Nanobody against the DUF3768 domain protein: design notes

The target is a DUF3768 domain-containing protein from Rhodobacterales, and the sequence used may be one domain of it. DUF marks a domain of unknown function. The binder is a nanobody (VHH) of 116 residues.

Target sequence: MTVNALSEPVKLTATMSPLQKNRTLNDHFRKTAKGGIVSISWGIHMLGRAEADTIMKKLGGAEGDSSCDAGSEHDSGEITVNSRRIYWEINYYNKAFDDMSLDSTNPDQTTRFMTLLLDSEL

Starting nanobody: EVQLVESGGGLVQAGGSLGLSCSASGLTFSVAIMGWYRQAPGKQREFVARITAGGITVYADTVKGRFTISRDNAKNTVYLQMNSLKPEDTAVYYCSSYVPLRGTYWGQGTLVTVSS

Backbone model:
Amino acid sequence: MTVNALSEPVKLTATMSPLQKNRTLNDHFRKTAKGGIVSISWGIHMLGRAEADTIMKKLGGAEGDSSCDAGSEHDSGEITVNSRRIYWEINYYNKAFDDMSLDSTNPDQTTRFMTLLLDSEL
Amino acid sequence: EVQLVESGGGLVQAGGSLGLSCSASGLTFSVAIMGWYRQAPGKQREFVARITAGGITVYADTVKGRFTISRDNAKNTVYLQMNSLKPEDTAVYYCSSYVPLRGTYWGQGTLVTVSS
Repeated sequence: MTVNALSEPVKLTATMSPLQKNRTLNDHFRKTAKGGIVSISWGIHMLGRAEADTIMKKLGGAEGDSSCDAGSEHDSGEITVNSRRIYWEINYYNKAFDDMSLDSTNPDQTTRFMTLLLDSEL
Repeated sequence: EVQLVESGGGLVQAGGSLGLSCSASGLTFSVAIMGWYRQAPGKQREFVARITAGGITVYADTVKGRFTISRDNAKNTVYLQMNSLKPEDTAVYYCSSYVPLRGTYWGQGTLVTVSS
């Protein structure tokens, strides 16, 4: 696997726009559950470990890919798993967790926080 | 202590518009995920709209295209602009705040009555 210098299995280049950088970081985080905090709702937790694992697997796969708008940062979407609609979103907080990150394209100063909710839990 | 205070409710004719606001205190508003819910008499509370710290919005299907949620972090305030109101929008509207790692907080509610 190709890893960009300086860090992660994520490759960021100087020619990428901020949108492209955020999309790349968000896609990697969604697919791997690494590089941020994943918060699943109580309703998802109560479905049991096997179902929660299936939701995470599908979120990282084709269903998750399809849930992202093509021109967006891929920071939110909705998937369906076993007839359940699952809303997901990624927020960019600073490391102190007391404000939004000042530069979401910089993982050293950003905590990505992904929230998964059943549609009924909205 | 966290407080969420809604305002702007009232009586409005069908087809009209009404703006709600919710002032928050005692929490770090800039990281909060804000929402609006409503409860009609005899019904369960239902989701209306949600806005994240970064501005991602989600709407219930029944209000999409008519309602707009927005936030002003400098004023610690979230808004709900309601247009094209229908009698079925009559409810007590509640502001909510989810603060990551802290929990969910609720306001006292403000009554919106839409007459035909």

Everything on this page is computed, poses and rankings alike: the binding calls express how good an interface was predicted to be, and no experiment stands behind them. Residues in both chains are counted sequentially from the first one shown, so binder numbers do not follow an antibody numbering scheme.

In the starting pose, the nanobody sat on target strands around Arg85 to Tyr93 and on nearby loops. In CDR1, binder Thr28, Ser30 and Val31 faced target Asp98 and Asp99, and the backbone of Val31 hydrogen-bonded to Tyr93. In CDR2, Arg50 formed a salt bridge with target Glu89, Thr52 hydrogen-bonded to Asn91, Ala53 lay against Met100, Ile56 against Asp75 and Ser76, and Val58 against Tyr87. In CDR3, Pro100 and Leu101 covered Phe97, with Pro100 also reaching Tyr93 and Phe113. Framework residues Tyr37 and Phe47 held target Leu122. The site is therefore mixed: acidic residues lie beside aromatic and greasy ones.

Each variant below was built on the best design so far and compared with it.

Variant 1. This is the binder carrying V31I and I56S, which was predicted to outperform the best design so far, here the starting design, by a wide margin. Position 31 is in CDR1. Ile31 kept the backbone hydrogen bond to target Tyr93 and the packing on Tyr93, Asp98 and Asp99, and it added Phe97. Position 56 is in CDR2, where Ile56 had rested on Asp75 and Ser76; Ser56 made only slight contact with Asp75. Elsewhere, binder Tyr98 gained a hydrogen bond to target Ser39. A likely reason is that the larger Ile filled more of the greasy surface while Ser suited the polar edge better, but the two mutations were not separated. Both were carried forward.

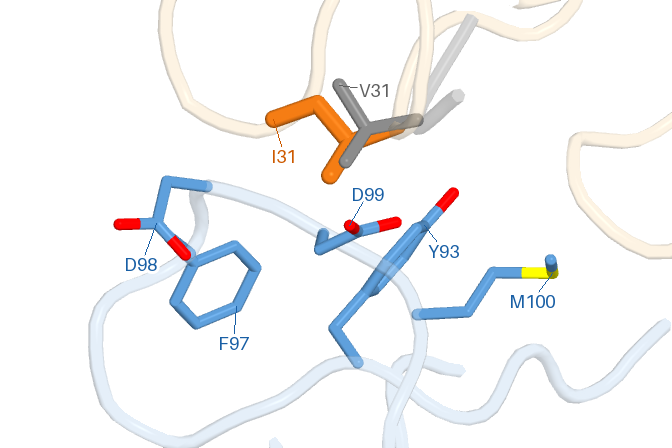
V31I in CDR1, with target residues Tyr93, Phe97, Asp98, Asp99 and Met100; the old side chain is gray, the new one orange and the target's residues blue. Only one of the repeated predictions is pictured each time, with dashes for its possible hydrogen bonds; the description keeps to bonds found in a majority of the models.

Variant 2. I33P and A53S together yielded a binder predicted to grip the target far less firmly than the best design so far. Ile33, in CDR1, had only grazed Glu89, Asn91 and Tyr93, and Pro33 did much the same, touching Met100 as well. Ala53, in CDR2, had packed on Met100; Ser53 instead hydrogen-bonded to Asn91. The whole pose shifted. Ser56 gained a hydrogen bond to Asp75, but Ser30 lost its contacts with Asp98 and Asp99, and Ile31 came away from Phe97. The lost CDR1 contacts may have outweighed the new polar ones. Neither mutation was kept.

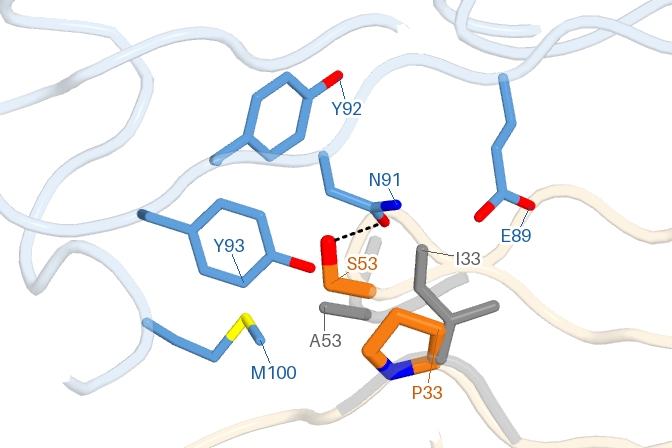
I33P and A53S, with target residues Glu89, Asn91, Tyr92, Tyr93 and Met100.

Variant 3. In silico, the affinity of the S56D, V58A variant declined sharply relative to the best design so far. Both positions are in CDR2. Ser56 had lightly touched target Asp75, and Val58 had packed on Tyr87. The model found no placement it could trust for the variant, so its new contacts cannot be read. The probable trouble is charge, since Asp56 would set a second negative group near Asp75; trimming Val58 to Ala also removes bulk that had covered Tyr87. The design stayed as it was.

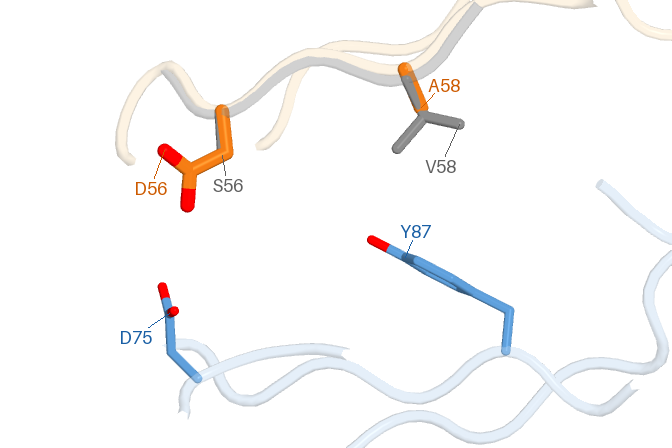
S56D and V58A, with target residues Asp75 and Tyr87.

Variant 4. S30K and I31E were evaluated together for their effect on binding, and the predicted call was strongly unfavorable. In CDR1, Ser30 had hydrogen-bonded to the backbone of target Asp98 and lain against Asp99, while Ile31 had packed on Tyr93, Phe97, Asp98 and Asp99. No dependable pose came back. Lys30 brings a positive charge that could suit the two aspartates, but Glu31 brings a negative one beside them and gives up a greasy side chain, which is the likelier source of the loss. Neither mutation was kept.

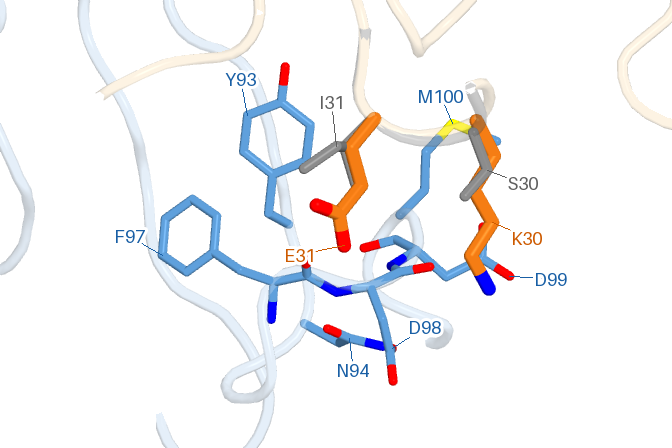
S30K and I31E, with target residues Tyr93, Asn94, Phe97, Asp98, Asp99 and Met100.

Variant 5. Curator note: with S30A, I31F and Y98L in place, the binder was predicted to bind the target much worse. Ser30 had hydrogen-bonded to the backbone of Asp98, Ile31 had packed across Tyr93, Phe97, Asp98 and Asp99, and Tyr98 in CDR3 had hydrogen-bonded to target Ser39. The variant's pose was too uncertain to interpret. Ala and Leu cannot form side-chain hydrogen bonds, so two polar contacts may have been given up at once; the share owed to Phe31 is unknown. All three mutations were dropped.

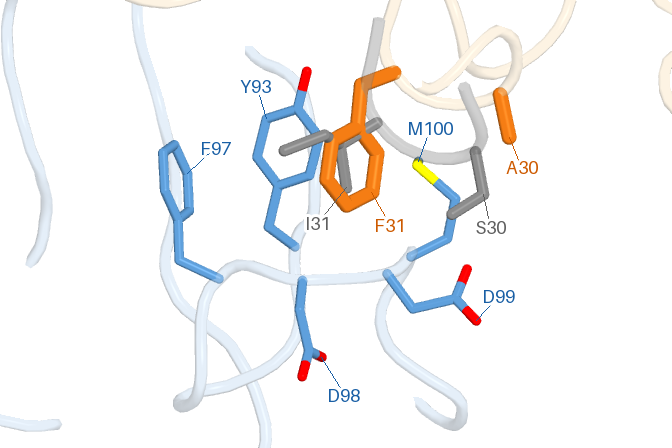
S30A and I31F, with target residues Tyr93, Phe97, Asp98, Asp99 and Met100.

Variant 6. This is the binder carrying I33P, A53S and T104D, which was predicted to outperform the best design so far. The first two mutations are those of variant 2, tried on the same parent, so T104D is the only difference between the two. The pose shifted again. Pro33 now packed on target Asn91 and Met100, Ile31 and Ala32 also reached Met100, and Thr52 hydrogen-bonded to Asp75. In exchange, Thr28 and Ser30 lost contacts with Asp98 and Asp99, and Ser53 made only light contact with Tyr92. Position 104, in CDR3, had no steady target contact before or after, so the contacts do not show how T104D tipped the result. All three were carried forward.

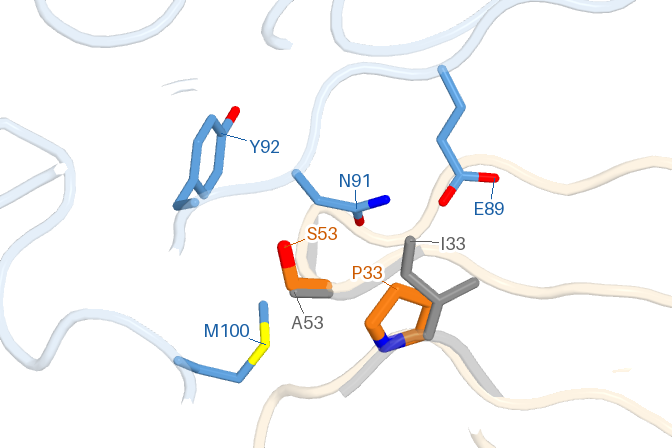
I33P and A53S, with target residues Glu89, Asn91, Tyr92 and Met100.

Variant 7. I31V, P33A and S56E yielded a binder predicted to grip the target far less firmly than the best design so far. In that design, Ile31 packed on Met100, Pro33 on Asn91 and Met100, and Ser56 hydrogen-bonded to Asp75. The variant gave no reliable pose. Glu56 would place a negative charge near Asp75, the same clash of charges suspected for S56D, while Val31 and Ala33 are both smaller than what they replaced. The three effects cannot be told apart, and none of the mutations was kept.

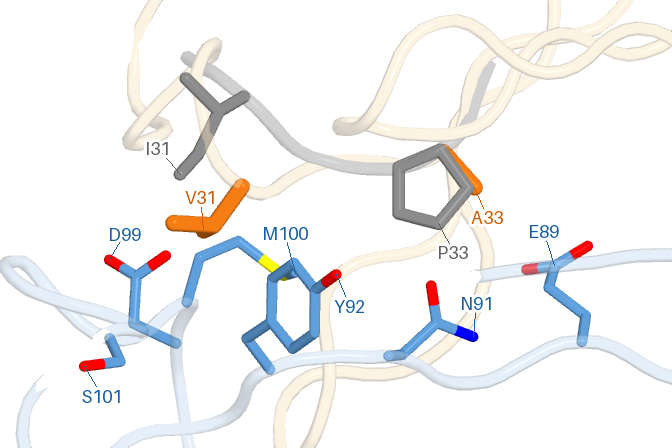
I31V and P33A, with target residues Glu89, Asn91, Tyr92, Asp99, Met100 and Ser101.

Variant 8. In silico, the affinity of the F29L, V99R variant declined sharply relative to the best design so far. Phe29, in CDR1, had brushed Asp99 and Met100, and Val99, in CDR3, had packed on Asp98. On charge alone, Arg99 beside Asp98 looks reasonable, and Leu29 is still greasy. With no trustworthy pose, the contacts do not explain the drop. The design was left unchanged.

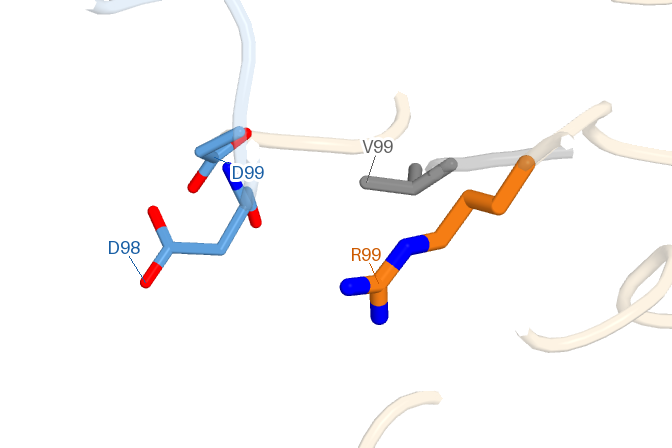
V99R in CDR3, with target residues Asp98 and Asp99.

Variant 9. F29A, T52I and G54Y were evaluated together for their effect on binding, and the predicted call was unfavorable. Here the pose could be read. Ala29 lost the light touch that Phe29 had on Asp99 and Met100. In CDR2, Ile52 still packed on Glu89, and now on Asp75, but the hydrogen bond from Thr52 to Asp75 was gone. Tyr54 packed on Glu73, where Gly54 had only grazed Glu73 and Asp75. The lost hydrogen bond is a plausible cause, since the Ile side chain cannot form one, and the extra packing by Tyr54 did not make up for it. None of the three was kept.

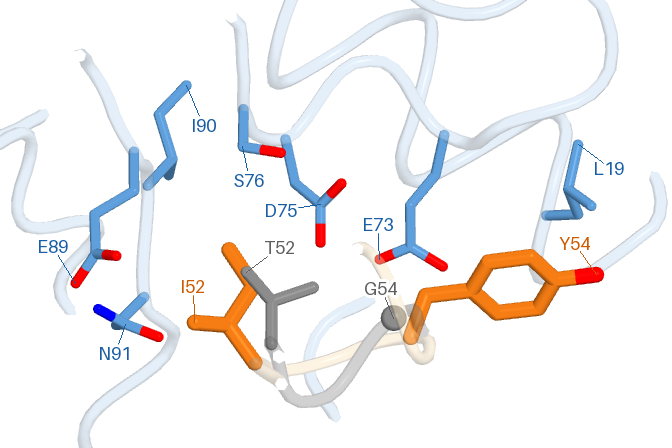
T52I and G54Y, with target residues Leu19, Glu73, Asp75, Ser76, Glu89, Ile90 and Asn91.

Variant 10. Curator note: with T52S and G54L in place, the binder was predicted to bind the target much worse. Thr52 had hydrogen-bonded to Asp75 and packed on Glu89. Ser52 keeps the hydroxyl but loses a methyl group, and Leu54 puts a greasy side chain beside acidic Glu73 and Asp75. That mismatch at position 54 may be the larger problem, but no dependable pose was obtained to check it. Both positions stayed as they were.

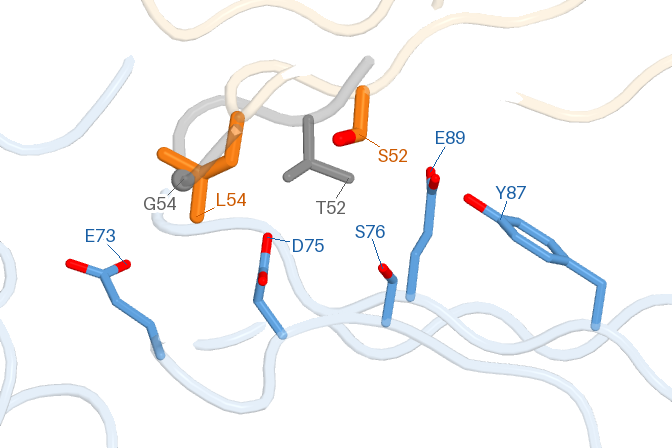
T52S and G54L, with target residues Glu73, Asp75, Ser76, Tyr87 and Glu89.

Variant 11. This is the binder carrying R50Y and Y98Q, which was predicted to fall far short of the best design so far. Arg50, in CDR2, had formed a salt bridge with target Glu89, while Tyr98, in CDR3, had only skimmed Tyr93. The variant's own contacts could not be resolved. Tyr50 has no positive charge to offer Glu89, so losing the salt bridge is the simplest explanation, though Y98Q may have contributed. Neither mutation was kept.

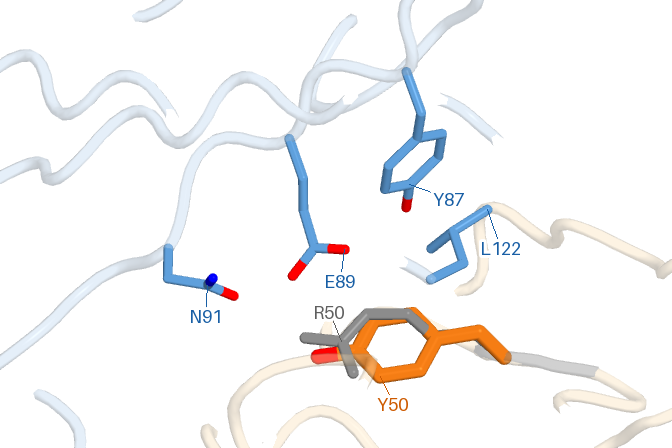
R50Y in CDR2, with target residues Tyr87, Glu89, Asn91 and Leu122.

Variant 12. P33L and Y98S yielded a binder predicted to grip the target far less firmly than the best design so far. Pro33 had packed on Asn91 and Met100, and Tyr98 had lightly touched Tyr93. Leu33 is still greasy, whereas Ser98 gives up an aromatic ring next to an aromatic target residue. Without a credible pose, the contacts do not settle which change mattered. Pro33 and Tyr98 stayed.

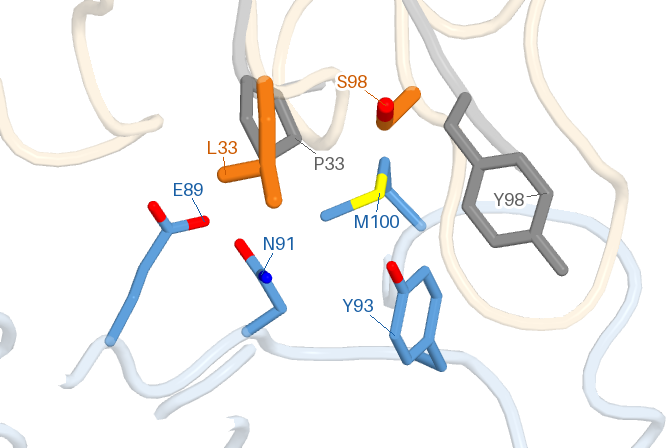
P33L and Y98S, with target residues Glu89, Asn91, Tyr93 and Met100.

Variant 13. In silico, the affinity of the G54W, V58F variant declined sharply relative to the best design so far. Gly54 had barely met Glu73 and Asp75, and Val58 had packed on Tyr87, both from CDR2. Each mutation adds a large aromatic group, and crowding is a reasonable suspicion, but the model gave no firm placement to confirm it. Neither mutation was kept.

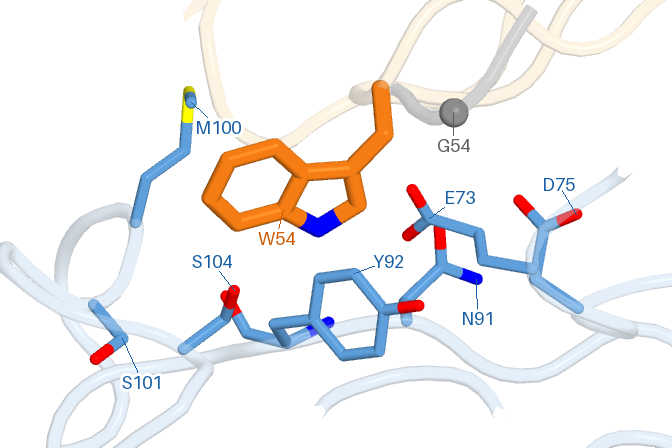
G54W in CDR2, with target residues Glu73, Asp75, Asn91, Tyr92, Met100, Ser101 and Ser104.

Variant 14. S56T, P100L and R102Y were evaluated together for their effect on binding, and the predicted call was strongly unfavorable. Ser56 had hydrogen-bonded to Asp75, Pro100 had packed on Tyr93 and Phe97, and Arg102, in CDR3, had formed a salt bridge with Asp99. No reliable pose emerged. Thr56 could still hydrogen-bond, and Leu100 is still greasy, so the clearest loss is the positive charge of Arg102 opposite Asp99. That remains an inference from a triple change, and all three were dropped.

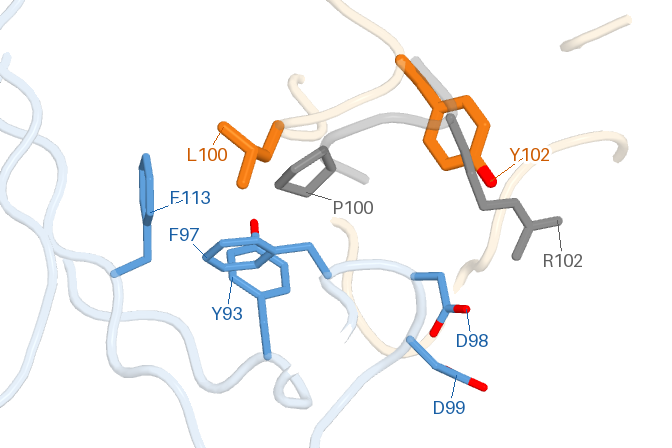
P100L and R102Y, with target residues Tyr93, Phe97, Asp98, Asp99 and Phe113.

Variant 15. Curator note: with M34V and L101R in place, the binder was predicted to bind the target better. Leu101, in CDR3, had packed on Phe97 alone; Arg101 kept that contact and added Asp98. Position 34, in CDR1, had no steady target contact with either residue. Ser53 gained a hydrogen bond to the backbone of Tyr92, while Ile31 and Pro33 let go of Met100. A positive side chain beside acidic Asp98 is a sensible reason for the gain, though M34V was not tested apart. Both mutations were carried forward.

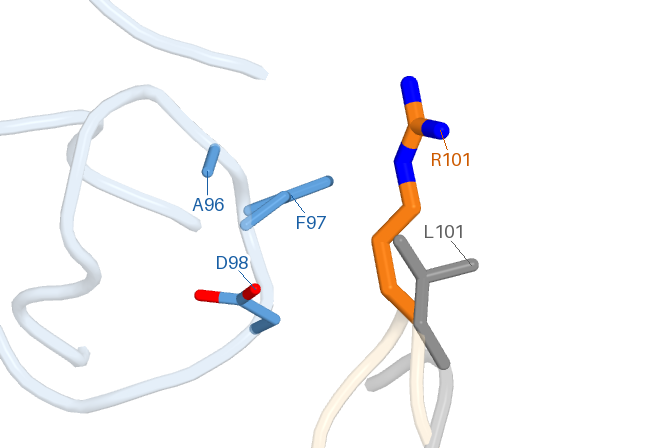
L101R in CDR3, with target residues Ala96, Phe97 and Asp98.

Variant 16. This is the binder carrying P33I and S56I, which was predicted to fall far short of the best design so far. Both mutations restored the starting residues. Pro33 had packed on Asn91; Ile33 only grazed Glu89, Asn91 and Tyr93. Ser56 had hydrogen-bonded to Asp75; Ile56 packed on Asp75 and Ser76 instead. The pose shifted, Thr52 lost its contacts with Asp75 and Glu89, and Arg50 no longer packed on Glu89. The backbone of Ile31 regained its hydrogen bond to Tyr93, without rescuing the prediction. Swapping a polar side chain for a greasy one beside Asp75 probably hurt. Neither mutation was kept.

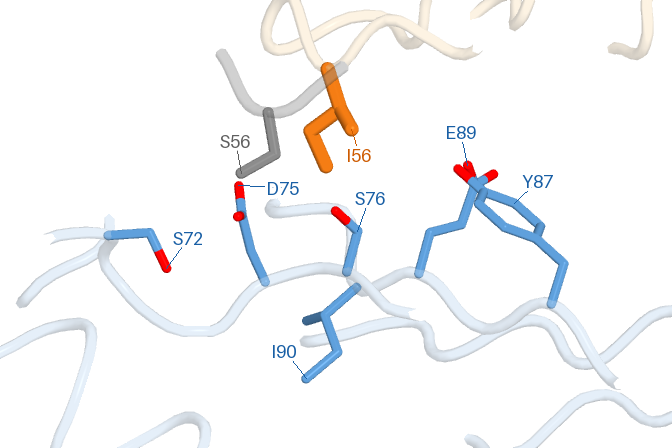
S56I in CDR2, with target residues Ser72, Asp75, Ser76, Tyr87, Glu89 and Ile90.

Variant 17. R50F and G55F yielded a binder predicted to grip the target far less firmly than the best design so far. Arg50 had both packed on Glu89 and formed a salt bridge with it, and Gly55 had just touched Asp75. The pose could not be trusted. As with R50Y, an uncharged aromatic residue cannot replace the salt bridge, which probably accounts for part of the loss; G55F may have added to it. Neither mutation was kept.

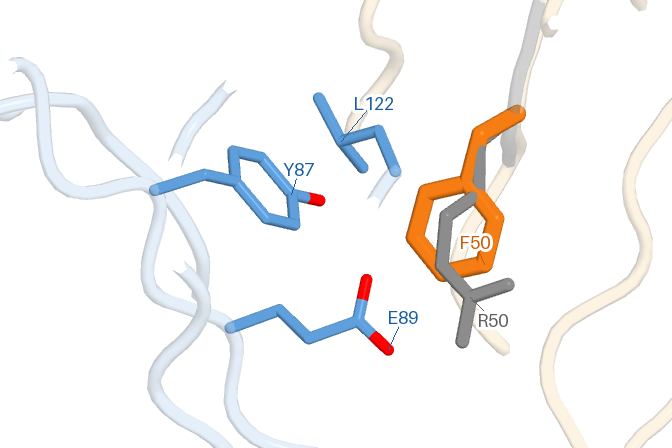
R50F in CDR2, with target residues Tyr87, Glu89 and Leu122.

Variant 18. In silico, the affinity of the S53Y, R101I variant declined relative to the best design so far. Ser53 had hydrogen-bonded to Asn91 through both backbone and side chain, and to the backbone of Tyr92. Tyr53 kept only packing on Tyr92. Ile101 still packed on Phe97 and Asp98 and gained a backbone hydrogen bond with Phe97, but it lacks Arg's charge. The lost polar contacts at position 53 are the plainest explanation. The design stayed as it was.

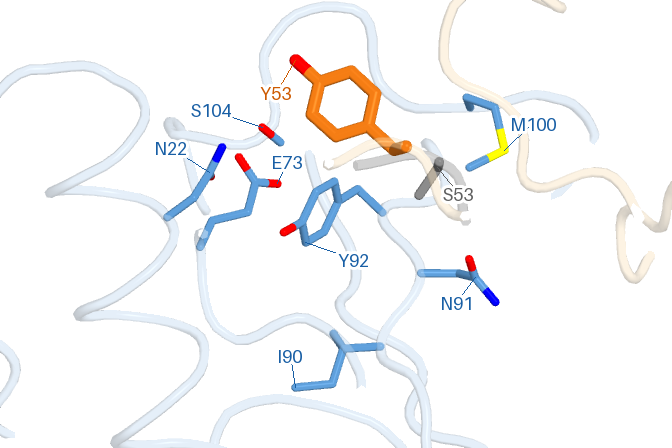
S53Y in CDR2, with target residues Asn22, Glu73, Ile90, Asn91, Tyr92, Met100 and Ser104.

The best design overall was the one from variant 15, predicted to be far better than the starting nanobody. It carries V31I, I33P, M34V, A53S, I56S, L101R and T104D.

Final nanobody: EVQLVESGGGLVQAGGSLGLSCSASGLTFSIAPVGWYRQAPGKQREFVARITSGGSTVYADTVKGRFTISRDNAKNTVYLQMNSLKPEDTAVYYCSSYVPRRGDYWGQGTLVTVSS

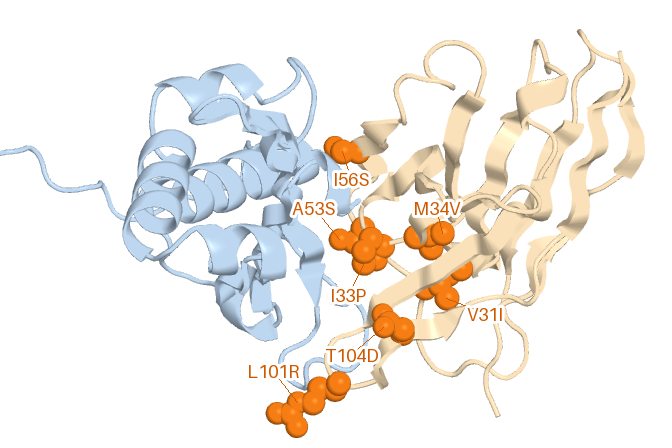
The whole final complex, with the target in pale blue, the binder in pale orange and the side chains that differ from the start as orange spheres.

What this target wants from a binder

The predictions favor a binder that answers the target's acidic residues with positive or small polar side chains and covers its aromatic ones with compact greasy residues. Position 50 appears to need Arg for Glu89: both uncharged aromatic replacements came with large predicted losses. Arg101 suits Phe97 and Asp98, and Arg102 is worth keeping for Asp99, but V99R shows that positive charge near these aspartates is not enough by itself.

In CDR2, Ser56 fits beside Asp75, while Asp, Glu, Ile and Thr there all appeared in losing combinations. Ser53 is favored for Asn91 and Tyr92, and Thr52 for Asp75 and Glu89. Gly54 is best left small, since Tyr, Leu and Trp all came with losses, and Val58 is best kept on Tyr87.

In CDR1, Ile31 and Pro33 are favored, although Pro33 with Ser53 gained only once Asp104 was present, for reasons the contacts do not reveal. In CDR3, Pro100 covers Tyr93 and Phe97, and every replacement of Tyr98 came with a large loss. Tyr37 and Phe47 on Leu122, and Asp61 in its salt bridge with Arg85, were never varied; their contacts argue for leaving them alone. Most of these mutations were tested in combination, so single changes at positions 54, 56 and 98 would be the most informative next checks.